# Design review: a minibinder against a C-type lysozyme inhibitor domain

The binder covered a patch of β-strands and neighbouring loops on a C-type lysozyme inhibitor domain-containing protein from Gammaproteobacteria. Aromatic and aliphatic side chains lay on the strands, with small, polar and charged residues around them. The binder was a helical miniprotein of 64 residues. Every structure and binding outcome described here was computed rather than measured.

Target sequence: MKPLWMTGALVLLSGCAHFMPTAQPQTLHYQCGTMPLTVTLNPGQKVDSVTFLLDGEPHTLPQVPAASGTRYSDDRYTFWSKGQQAFIVRGDRIIVNDCVLQ

Starting binder sequence: PEKEIAELAKLFELMSEDQLEEPLEKYYWMARGAINRDPEAFRTIMTIIKIIKEKIEEKKAANQ

The two are predicted to dock like this:
């Protein structure tokens, strides 16, 4: 008799291992109107961070509390994301808008 | 919009600094949705954001 139930359990365990992203950086590609924006999500010991280039300048922003979605901020710049949408604020102004994850 | 803004300002006056972070996030997401689609709404939303930020700074100063 074939032990059919043993095969199913093995497949499920393999699938779960691929959904632990906190150990590895992830690269996300956004399109913000006509501008591509590449965002690297960096796992951290206490908080995650994001890194991206604006006008050739790198910005790395630590995660801060948010009511919904995800917020990364260093007091001058803020990267807001929710679902597949994102935007960037500098000071009080939205400077990059309409970002959609590709 | 002027009457609605005045009513919101009264509500924000009664809220603590920590309580104001939720509406600030909400209005920034609304502003993001309006910025290239509805200039009048965007201007109104940015006015509300400015008021929230001013109230946050006032409450920080009162705690110092």
């Amino acid at each position: 008799m074939k032990p059919l139930w043993m095969t199913g359990a093995l497949v499920l365990l393999s699938g779960c291992a691929h959904f632990m992203p906190t150990a590895q950086p992830q690269t996300l590609h956004y399109q913000c109107g006509t501008m591509p924006l590449t965002v690297t999500l960096n796992p951290g010991q206490k908080v995650d961070s994001v890194t991206f280039l604006l006008d050739g300048e790198p910005h790395t922003l630590p995660q801060v509390p948010a009511a919904s979605g995800t917020r990364y901020s260093d007091d001058r710049y803020t990267f807001w994301s929710k679902g597949q949408q994102a935007f960037i604020v500098r000071g009080d102004r939205i400077i990059v808008n309409d970002c959609v994850l590709q | 919009p002027e009457k609605e803004i005045a009513e919101l300002a009264k509500l924000f006056e009664l809220m603590s600094e920590d309580q104001l972070e939720e509406p600030l996030e909400k209005y920034y997401w609304m502003a993001r949705g309006a910025i290239n689609r509805d200039p009048e709404a965007f201007r109104t939303i940015m006015t509300i954001i400015k008021i929230i930020k001013e109230k946050i700074e006032e409450k920080k100063a009162a705690n110092q």

Helix 2 of the binder supplied most of the starting interface. Its Glu21 formed a salt bridge with target Arg71, Glu22 rested against target Ala67, and Glu25 engaged the target loop at Ala67 and Ser68. Binder Tyr28, Trp29 and Arg32 covered the strands around target Trp80 and Phe87, while Ile35 met target Ile94 and Asn97. From helix 3, Lys53 formed a salt bridge with target Asp92.

Each variant was made from the best binder so far, called the reference, and compared with it.

## 1. Glutamate 25 to lysine

The variant changing glutamate 25 to lysine had far lower predicted affinity than the reference. Glu25 had hydrogen-bonded to the backbone of target Ala67 and Ser68 and to the Ser68 side chain, while lying against target Trp80. The variant could not be placed reliably on the target. A likely reason was that lysine cannot accept hydrogen bonds as a carboxylate does.

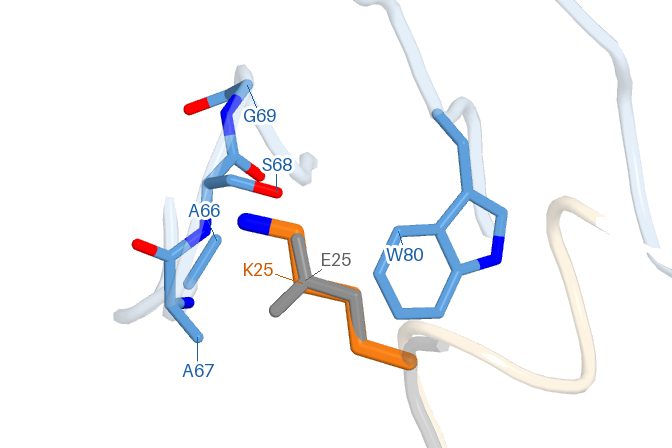
Glutamate 25 to lysine, overlaid on the earlier design's pose, with the old side chain gray, the new one orange and target residues including Ala67, Ser68 and Trp80 blue. Throughout, dashed lines are the polar contacts of just the one model drawn; the text goes by what most predictions agree on, which may be fewer bonds.

## 2. Glutamate 25 to valine and alanine 31 to isoleucine

Once glutamate 25 was changed to valine and alanine 31 to isoleucine, the design became a much weaker binder in the prediction. No dependable bound structure emerged. Valine could not reproduce the glutamate's hydrogen bonds, and isoleucine added bulk in helix 2 where Ala31 had only grazed target Ile94. Either mutation could have contributed.

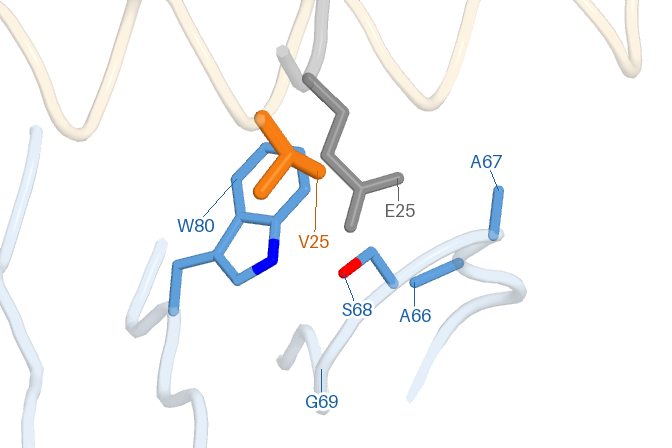
Glutamate 25 to valine, beside target Ala67, Ser68 and Trp80.

## 3. Arginine 32 to tyrosine

Mutating arginine 32 to tyrosine made predicted binding much stronger, and this variant became the reference. Arg32 had rested on target Gln85 and Phe87. Tyrosine kept those contacts, reached target Ala86 and Asp98, and hydrogen-bonded to the backbone of target Cys99. Binder Asn36 also gained a hydrogen bond to target Asn97. A neutral side chain able to bond with the target backbone apparently suited this spot better than a long, flexible cation.

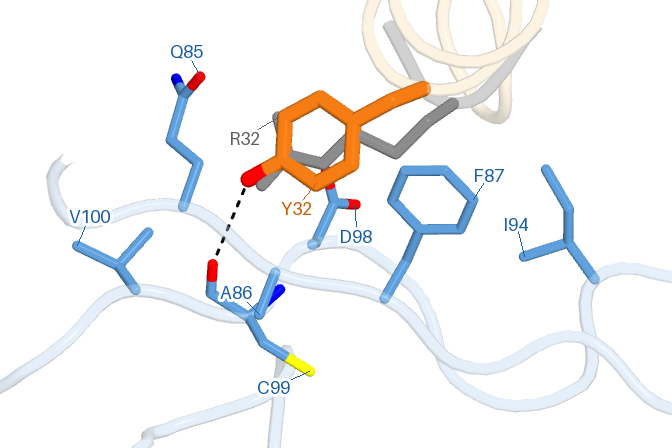
Arginine 32 to tyrosine, among target Gln85, Phe87, Asp98 and Cys99.

## 4. Asparagine 36 to serine and alanine 41 to leucine

Changing asparagine 36 to serine and alanine 41 to leucine was predicted to leave the binder holding the target far less tightly. Asn36, in the loop after helix 2, had hydrogen-bonded to target Asn97 and Asp98, whereas Ala41 in helix 3 had no consistent target contact. The variant found no convincing placement. Altered loop bonds or crowding within the binder were both possible causes, and this pairing could not separate them.

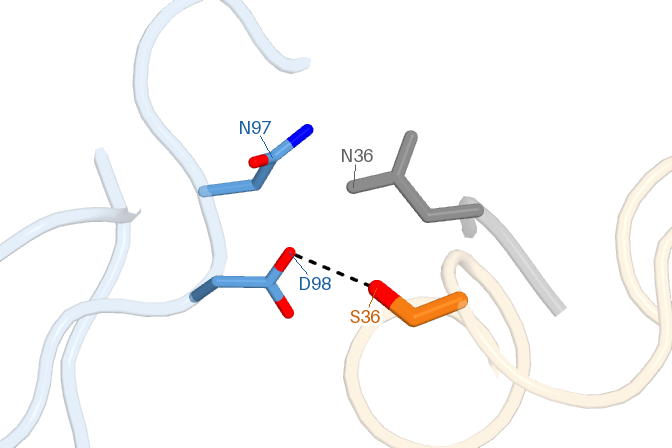
Asparagine 36 to serine, near target Asn97 and Asp98.

## 5. Tyrosine 32 to leucine and lysine 53 to asparagine

No clear effect on affinity was predicted for tyrosine 32 to leucine together with lysine 53 to asparagine, so the reference stayed. Leucine gave up the bond to target Cys99 and lay against target Phe87, Ile94 and Asn97. Asn53 only brushed target Asp92, losing the lysine's salt bridge and its hydrogen bond to the target Gly91 backbone.

Binder Tyr28 gained contact with target Ile94 and a bond to the Asp92 backbone, while binder Trp29, Ile35 and Asn36 lost some interactions. Gains and losses may have cancelled.

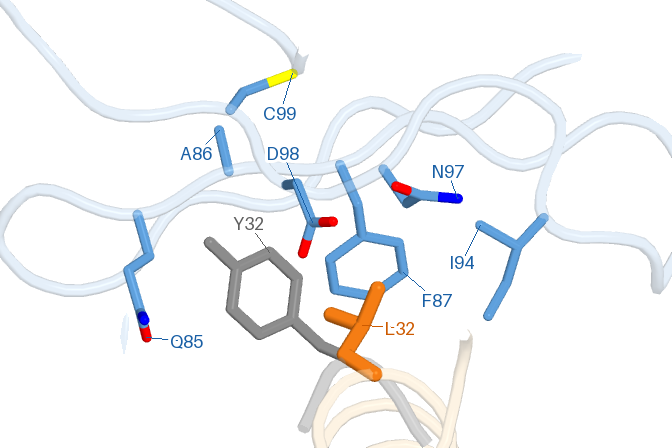
Tyrosine 32 to leucine, with target Phe87, Ile94 and Asn97.

## 6. Isoleucine 35 to alanine

With isoleucine 35 changed to alanine, modelled binding was greatly reduced. Ile35, at the end of helix 2, had covered target Ile94 and Asn97, and without it the binder's position became uncertain. Alanine's methyl group was probably too small to supply the same hydrophobic contact.

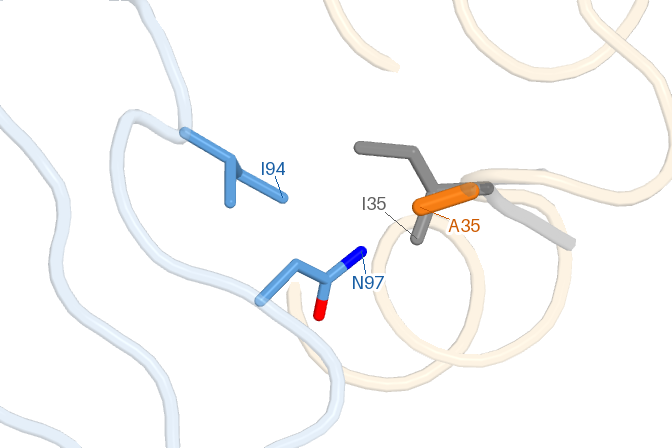
Isoleucine 35 to alanine, facing target Ile94 and Asn97.

## 7. Tyrosine 28 to tryptophan

The variant changing tyrosine 28 to tryptophan had lower computed affinity than the reference. The larger ring kept the tyrosine's contacts with target Trp80, Phe87 and Val89 and added Asp92 and Ile94. However, binder Tyr32 exchanged target Gln85 and Ala86 for Asn97, and binder Glu25 lost a hydrogen bond to the target Gly69 backbone. The extra coverage seemed to come at the neighbours' expense.

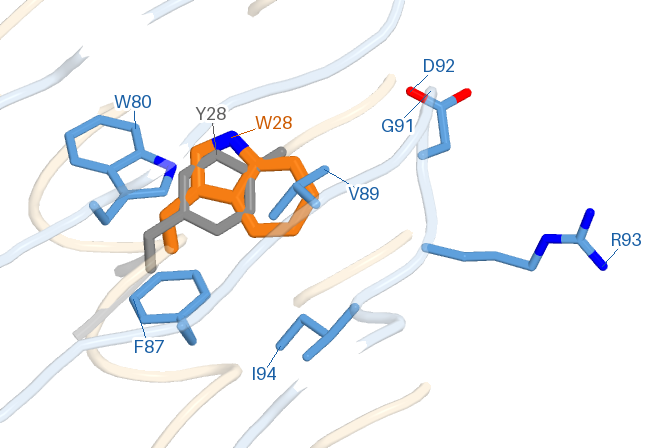
Tyrosine 28 to tryptophan, over target Trp80, Phe87, Val89 and Ile94.

## 8. Methionine 15 to leucine and tyrosine 32 to asparagine

Once methionine 15 was changed to leucine and tyrosine 32 to asparagine, the design became a much tighter predicted binder, and both mutations entered the reference. Position 15, in a binder loop, had no lasting target contact before or after. Asn32 retained target Phe87 and hydrogen-bonded to the backbone of target Asp98 instead of Cys99, while binder Asn36 lost its bond to target Asn97.

A compact amide may have fitted the target backbone better despite covering less surface, but this variant alone could not divide the credit.

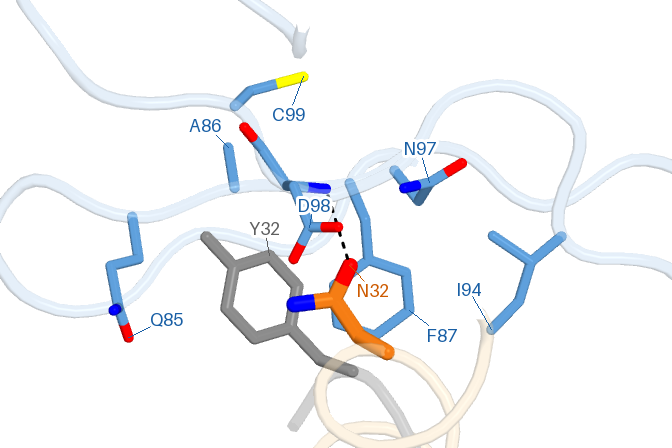
Tyrosine 32 to asparagine, beside target Phe87, Asp98 and Cys99.

## 9. Tyrosine 28 to tryptophan

In the updated reference, mutating tyrosine 28 to tryptophan made predicted binding no different, and the mutation was not kept. Tryptophan again added target Asp92 and Ile94 to the contacts with Trp80, Phe87 and Val89, this time without changes elsewhere. The smaller Asn32, a helical turn away in the binder, may have accommodated it more easily than Tyr32 had.

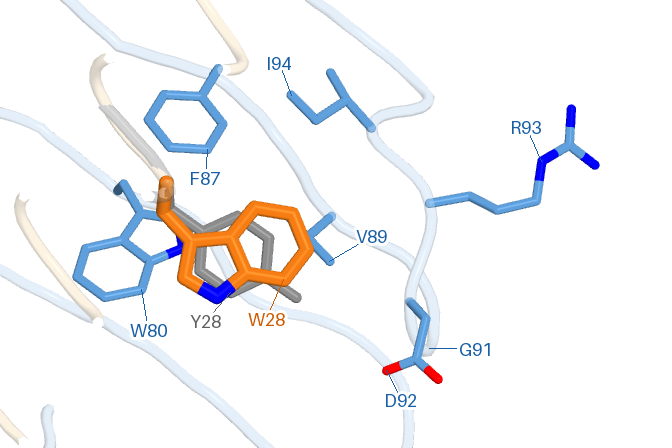
Tyrosine 28 to tryptophan, with target Trp80, Phe87, Asp92 and Ile94.

## 10. Tryptophan 29 to leucine

Changing tryptophan 29 to leucine was expected to leave the binder attached far less tightly. Trp29 had spanned target Trp80, Ser81, Lys82, Gln85 and Phe87, and the variant yielded no trustworthy complex. Because leucine is also hydrophobic, the result suggested that this surface needed the breadth and flatness of the indole ring.

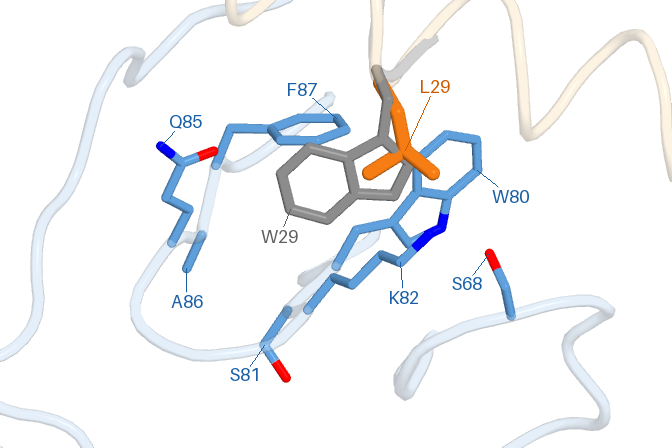
Tryptophan 29 to leucine, against target Trp80, Lys82, Gln85 and Phe87.

## 11. Asparagine 32 to tyrosine

The computed effect on affinity of returning asparagine 32 to tyrosine was detrimental. Tyrosine recovered its contacts with target Gln85, Ala86 and Asp98 and its bond to the Cys99 backbone. Binder Asn36 again bonded to target Asn97, and binder Phe42 reached target Ile94, but the bond to the Asp98 backbone disappeared.

With binder Leu15 held constant, this variant isolated an advantage for asparagine. Its backbone bond or smaller size apparently outweighed the tyrosine's wider coverage.

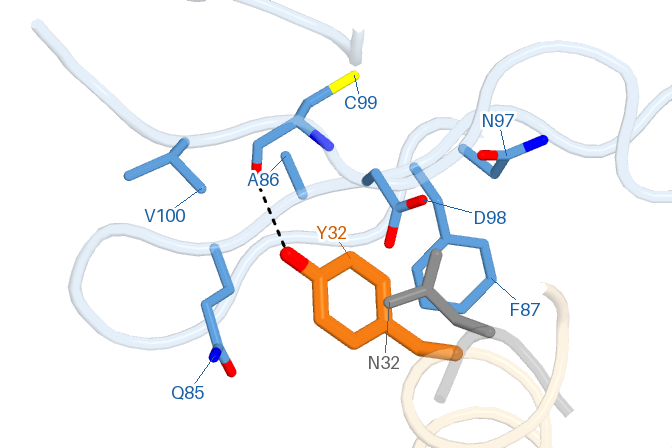
Asparagine 32 to tyrosine, among target Gln85, Phe87, Asp98 and Cys99.

## 12. Asparagine 36 to serine

With asparagine 36 changed to serine on its own, predicted binding was enhanced, and the variant became the reference. Serine preserved a hydrogen bond to target Asp98. Binder Tyr28 gained a bond to the target Asp92 backbone, and binder Lys53 settled against the same aspartate, perhaps because the shorter loop residue allowed closer seating. This cast suspicion on alanine 41 to leucine in variant 4, although binder positions 15 and 32 had also differed there.

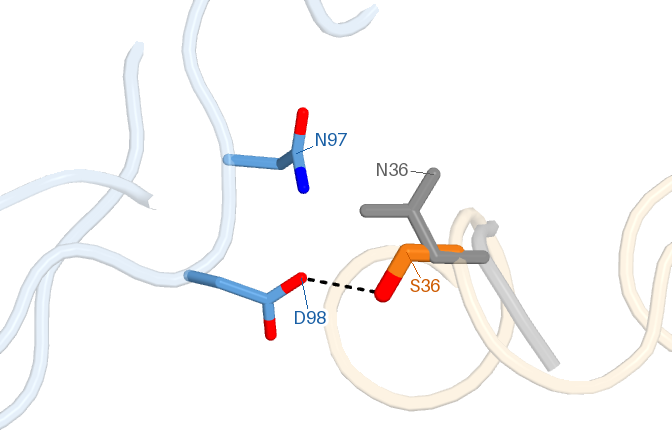
Asparagine 36 to serine, beside target Asn97 and Asp98.

## 13. Lysine 26 to histidine

The variant changing lysine 26 to histidine had a predicted affinity similar to that of the reference and was not carried forward. Although the position lay in helix 2 next to Glu25, neither side chain made persistent contact with the target, which probably explained the tolerance.

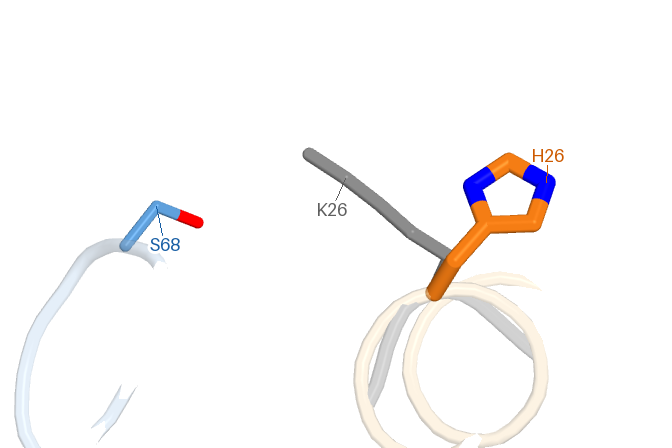
Lysine 26 to histidine, shown with target Ser68.

## 14. Glutamate 25 to proline

Once glutamate 25 was changed to proline, the design became a far weaker binder by computation. Its position on the target was unresolved. Proline removed the carboxylate that had bonded to target Ala67 and Ser68, and its lack of a backbone amide hydrogen may also have disturbed helix 2. Helix damage was unlikely to be the whole explanation, since helix-compatible lysine had also fared badly.

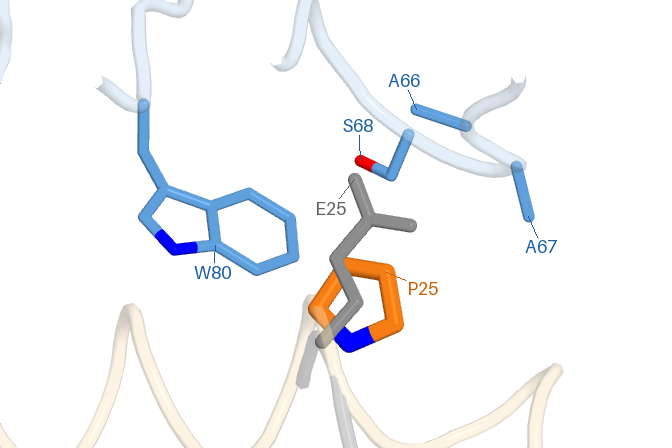
Glutamate 25 to proline, near target Ala67, Ser68 and Trp80.

## 15. Tryptophan 29 to glutamate and isoleucine 35 to leucine

Mutating tryptophan 29 to glutamate and isoleucine 35 to leucine made modelled binding much weaker. No reliable binding arrangement remained. Glutamate put a charge where the indole had covered target Trp80 and Phe87, and leucine changed the branching opposite target Ile94. In light of variant 10, losing the tryptophan could have been enough, so the effect of Leu35 remained unknown.

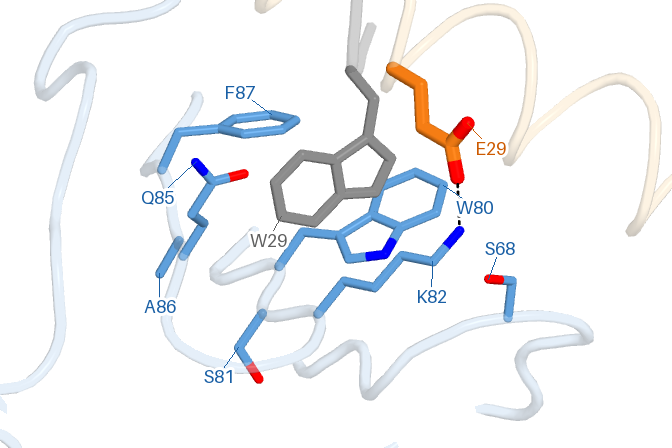
Tryptophan 29 to glutamate, facing target Trp80, Lys82 and Phe87.

## 16. Asparagine 32 to serine and arginine 37 to lysine

Changing asparagine 32 to serine and arginine 37 to lysine was predicted to leave the binder gripping less tightly. Ser32 still touched target Phe87 and bonded through its own backbone to target Asn97, but the bond to the Asp98 backbone was gone. In the binder loop, Lys37 did not maintain the arginine's salt bridge to target Asp98, and Ser36 also let go of that residue.

Binder Tyr28 exchanged target Asp92 and Ile94 for Trp80, and binder Glu25 gained a bond to the target Gly69 backbone. Release of Asp98 plausibly drove the decline, though neither mutation could be singled out.

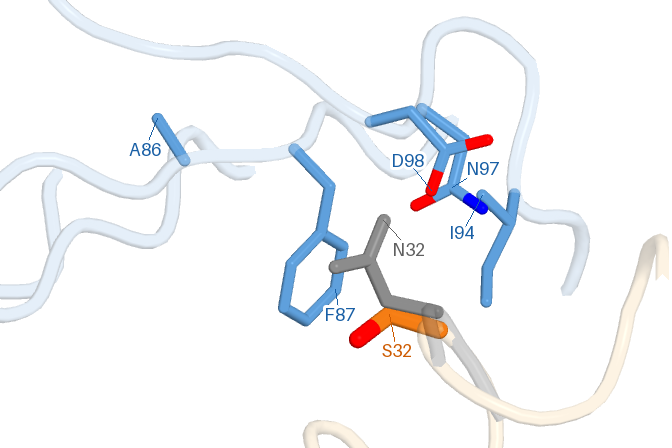
Asparagine 32 to serine, with target Phe87, Asn97 and Asp98.

## 17. Isoleucine 35 to tyrosine

The expected effect on affinity of isoleucine 35 to tyrosine was strongly detrimental. Tyrosine still met target Ile94 and Asn97, but the surrounding contacts shifted. Binder Tyr28 lost target Ile94 and its bond to the Asp92 backbone while gaining Trp80, and binder Ser36 switched from target Asp98 to Asn97. The bulky ring may have changed how the helix sat. Together with the alanine result, this pointed to a narrow size preference.

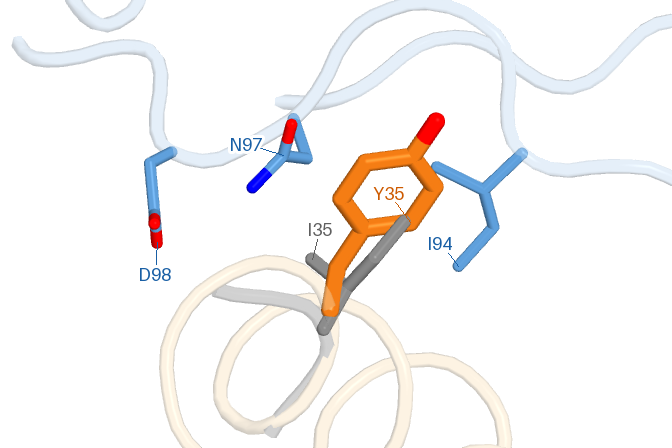
Isoleucine 35 to tyrosine, beside target Ile94, Asn97 and Asp98.

## 18. Tryptophan 29 to histidine

With tryptophan 29 changed to histidine, computed binding was sharply reduced. Histidine kept target Trp80, Lys82 and Phe87 but no longer reached Ser81 or Gln85. Hydrogen bonds from binder Glu25 to target Ser68 and from binder Lys53 to the target Gly91 backbone were lost, although binder Ser36 gained one to target Asn97. The smaller, more polar ring appeared unable to anchor the helix as indole had.

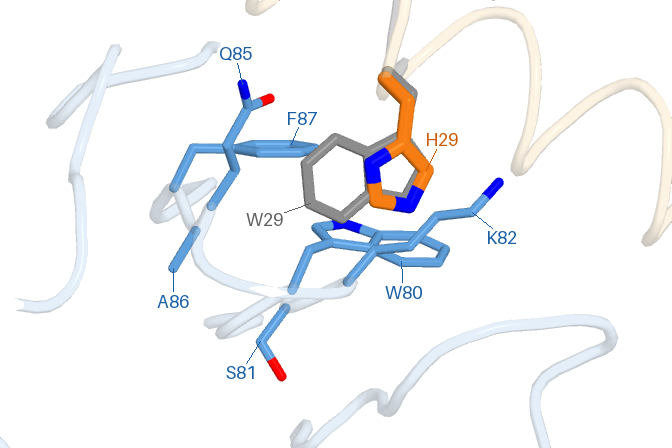
Tryptophan 29 to histidine, over target Trp80, Ser81, Lys82, Gln85 and Phe87.

## 19. Glutamate 25 to leucine

The variant changing glutamate 25 to leucine had much lower predicted affinity than the reference. It gave no well-defined complex. Leucine suits a helix and might have rested against target Trp80, but its side chain could not hydrogen-bond to target Ala67 or Ser68. Loss of those bonds was the simplest explanation common to every replacement at this position.

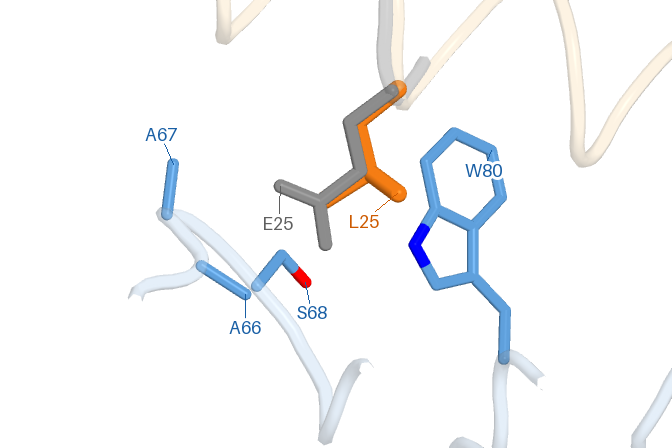
Glutamate 25 to leucine, next to target Ala67, Ser68 and Trp80.

## The resulting design and the target's preferences

The best design was variant 12, which was predicted to bind far better than the start and had a confidently modelled interface. It carried methionine 15 to leucine, arginine 32 to asparagine and asparagine 36 to serine.

Final binder sequence: PEKEIAELAKLFELLSEDQLEEPLEKYYWMANGAISRDPEAFRTIMTIIKIIKEKIEEKKAANQ

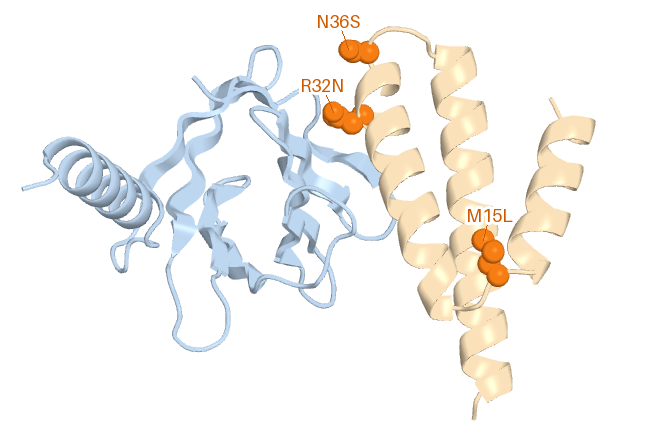
The final complex, with the target pale blue, the binder pale orange and the side chains that differ from the start as orange spheres.

The predictions favored a helix anchored by Glu25, Trp29 and Ile35. Position 25 called for a carboxylate to bond with the target loop at Ala67 and Ser68, position 29 for a broad indole across target Trp80 and Phe87, and position 35 for a medium-sized aliphatic side chain against target Ile94. The substitutions to avoid were cationic or nonpolar residues at 25, smaller residues at 29, and much smaller or larger ones at 35.

At binder position 28, tyrosine covered target Phe87, Val89 and Ile94, and enlarging it to tryptophan brought no predicted benefit. Binder Glu21 and Lys53 supplied salt bridges to target Arg71 and Asp92, although neither was tested alone.

Around target Asp98, the predictions favored Asn32 bonding to its backbone and Ser36 offering a compact hydrogen-bonding group, with the salt bridge from binder Arg37 left in place. At this edge of the site, well-placed polar groups were preferred to larger side chains that covered more surface.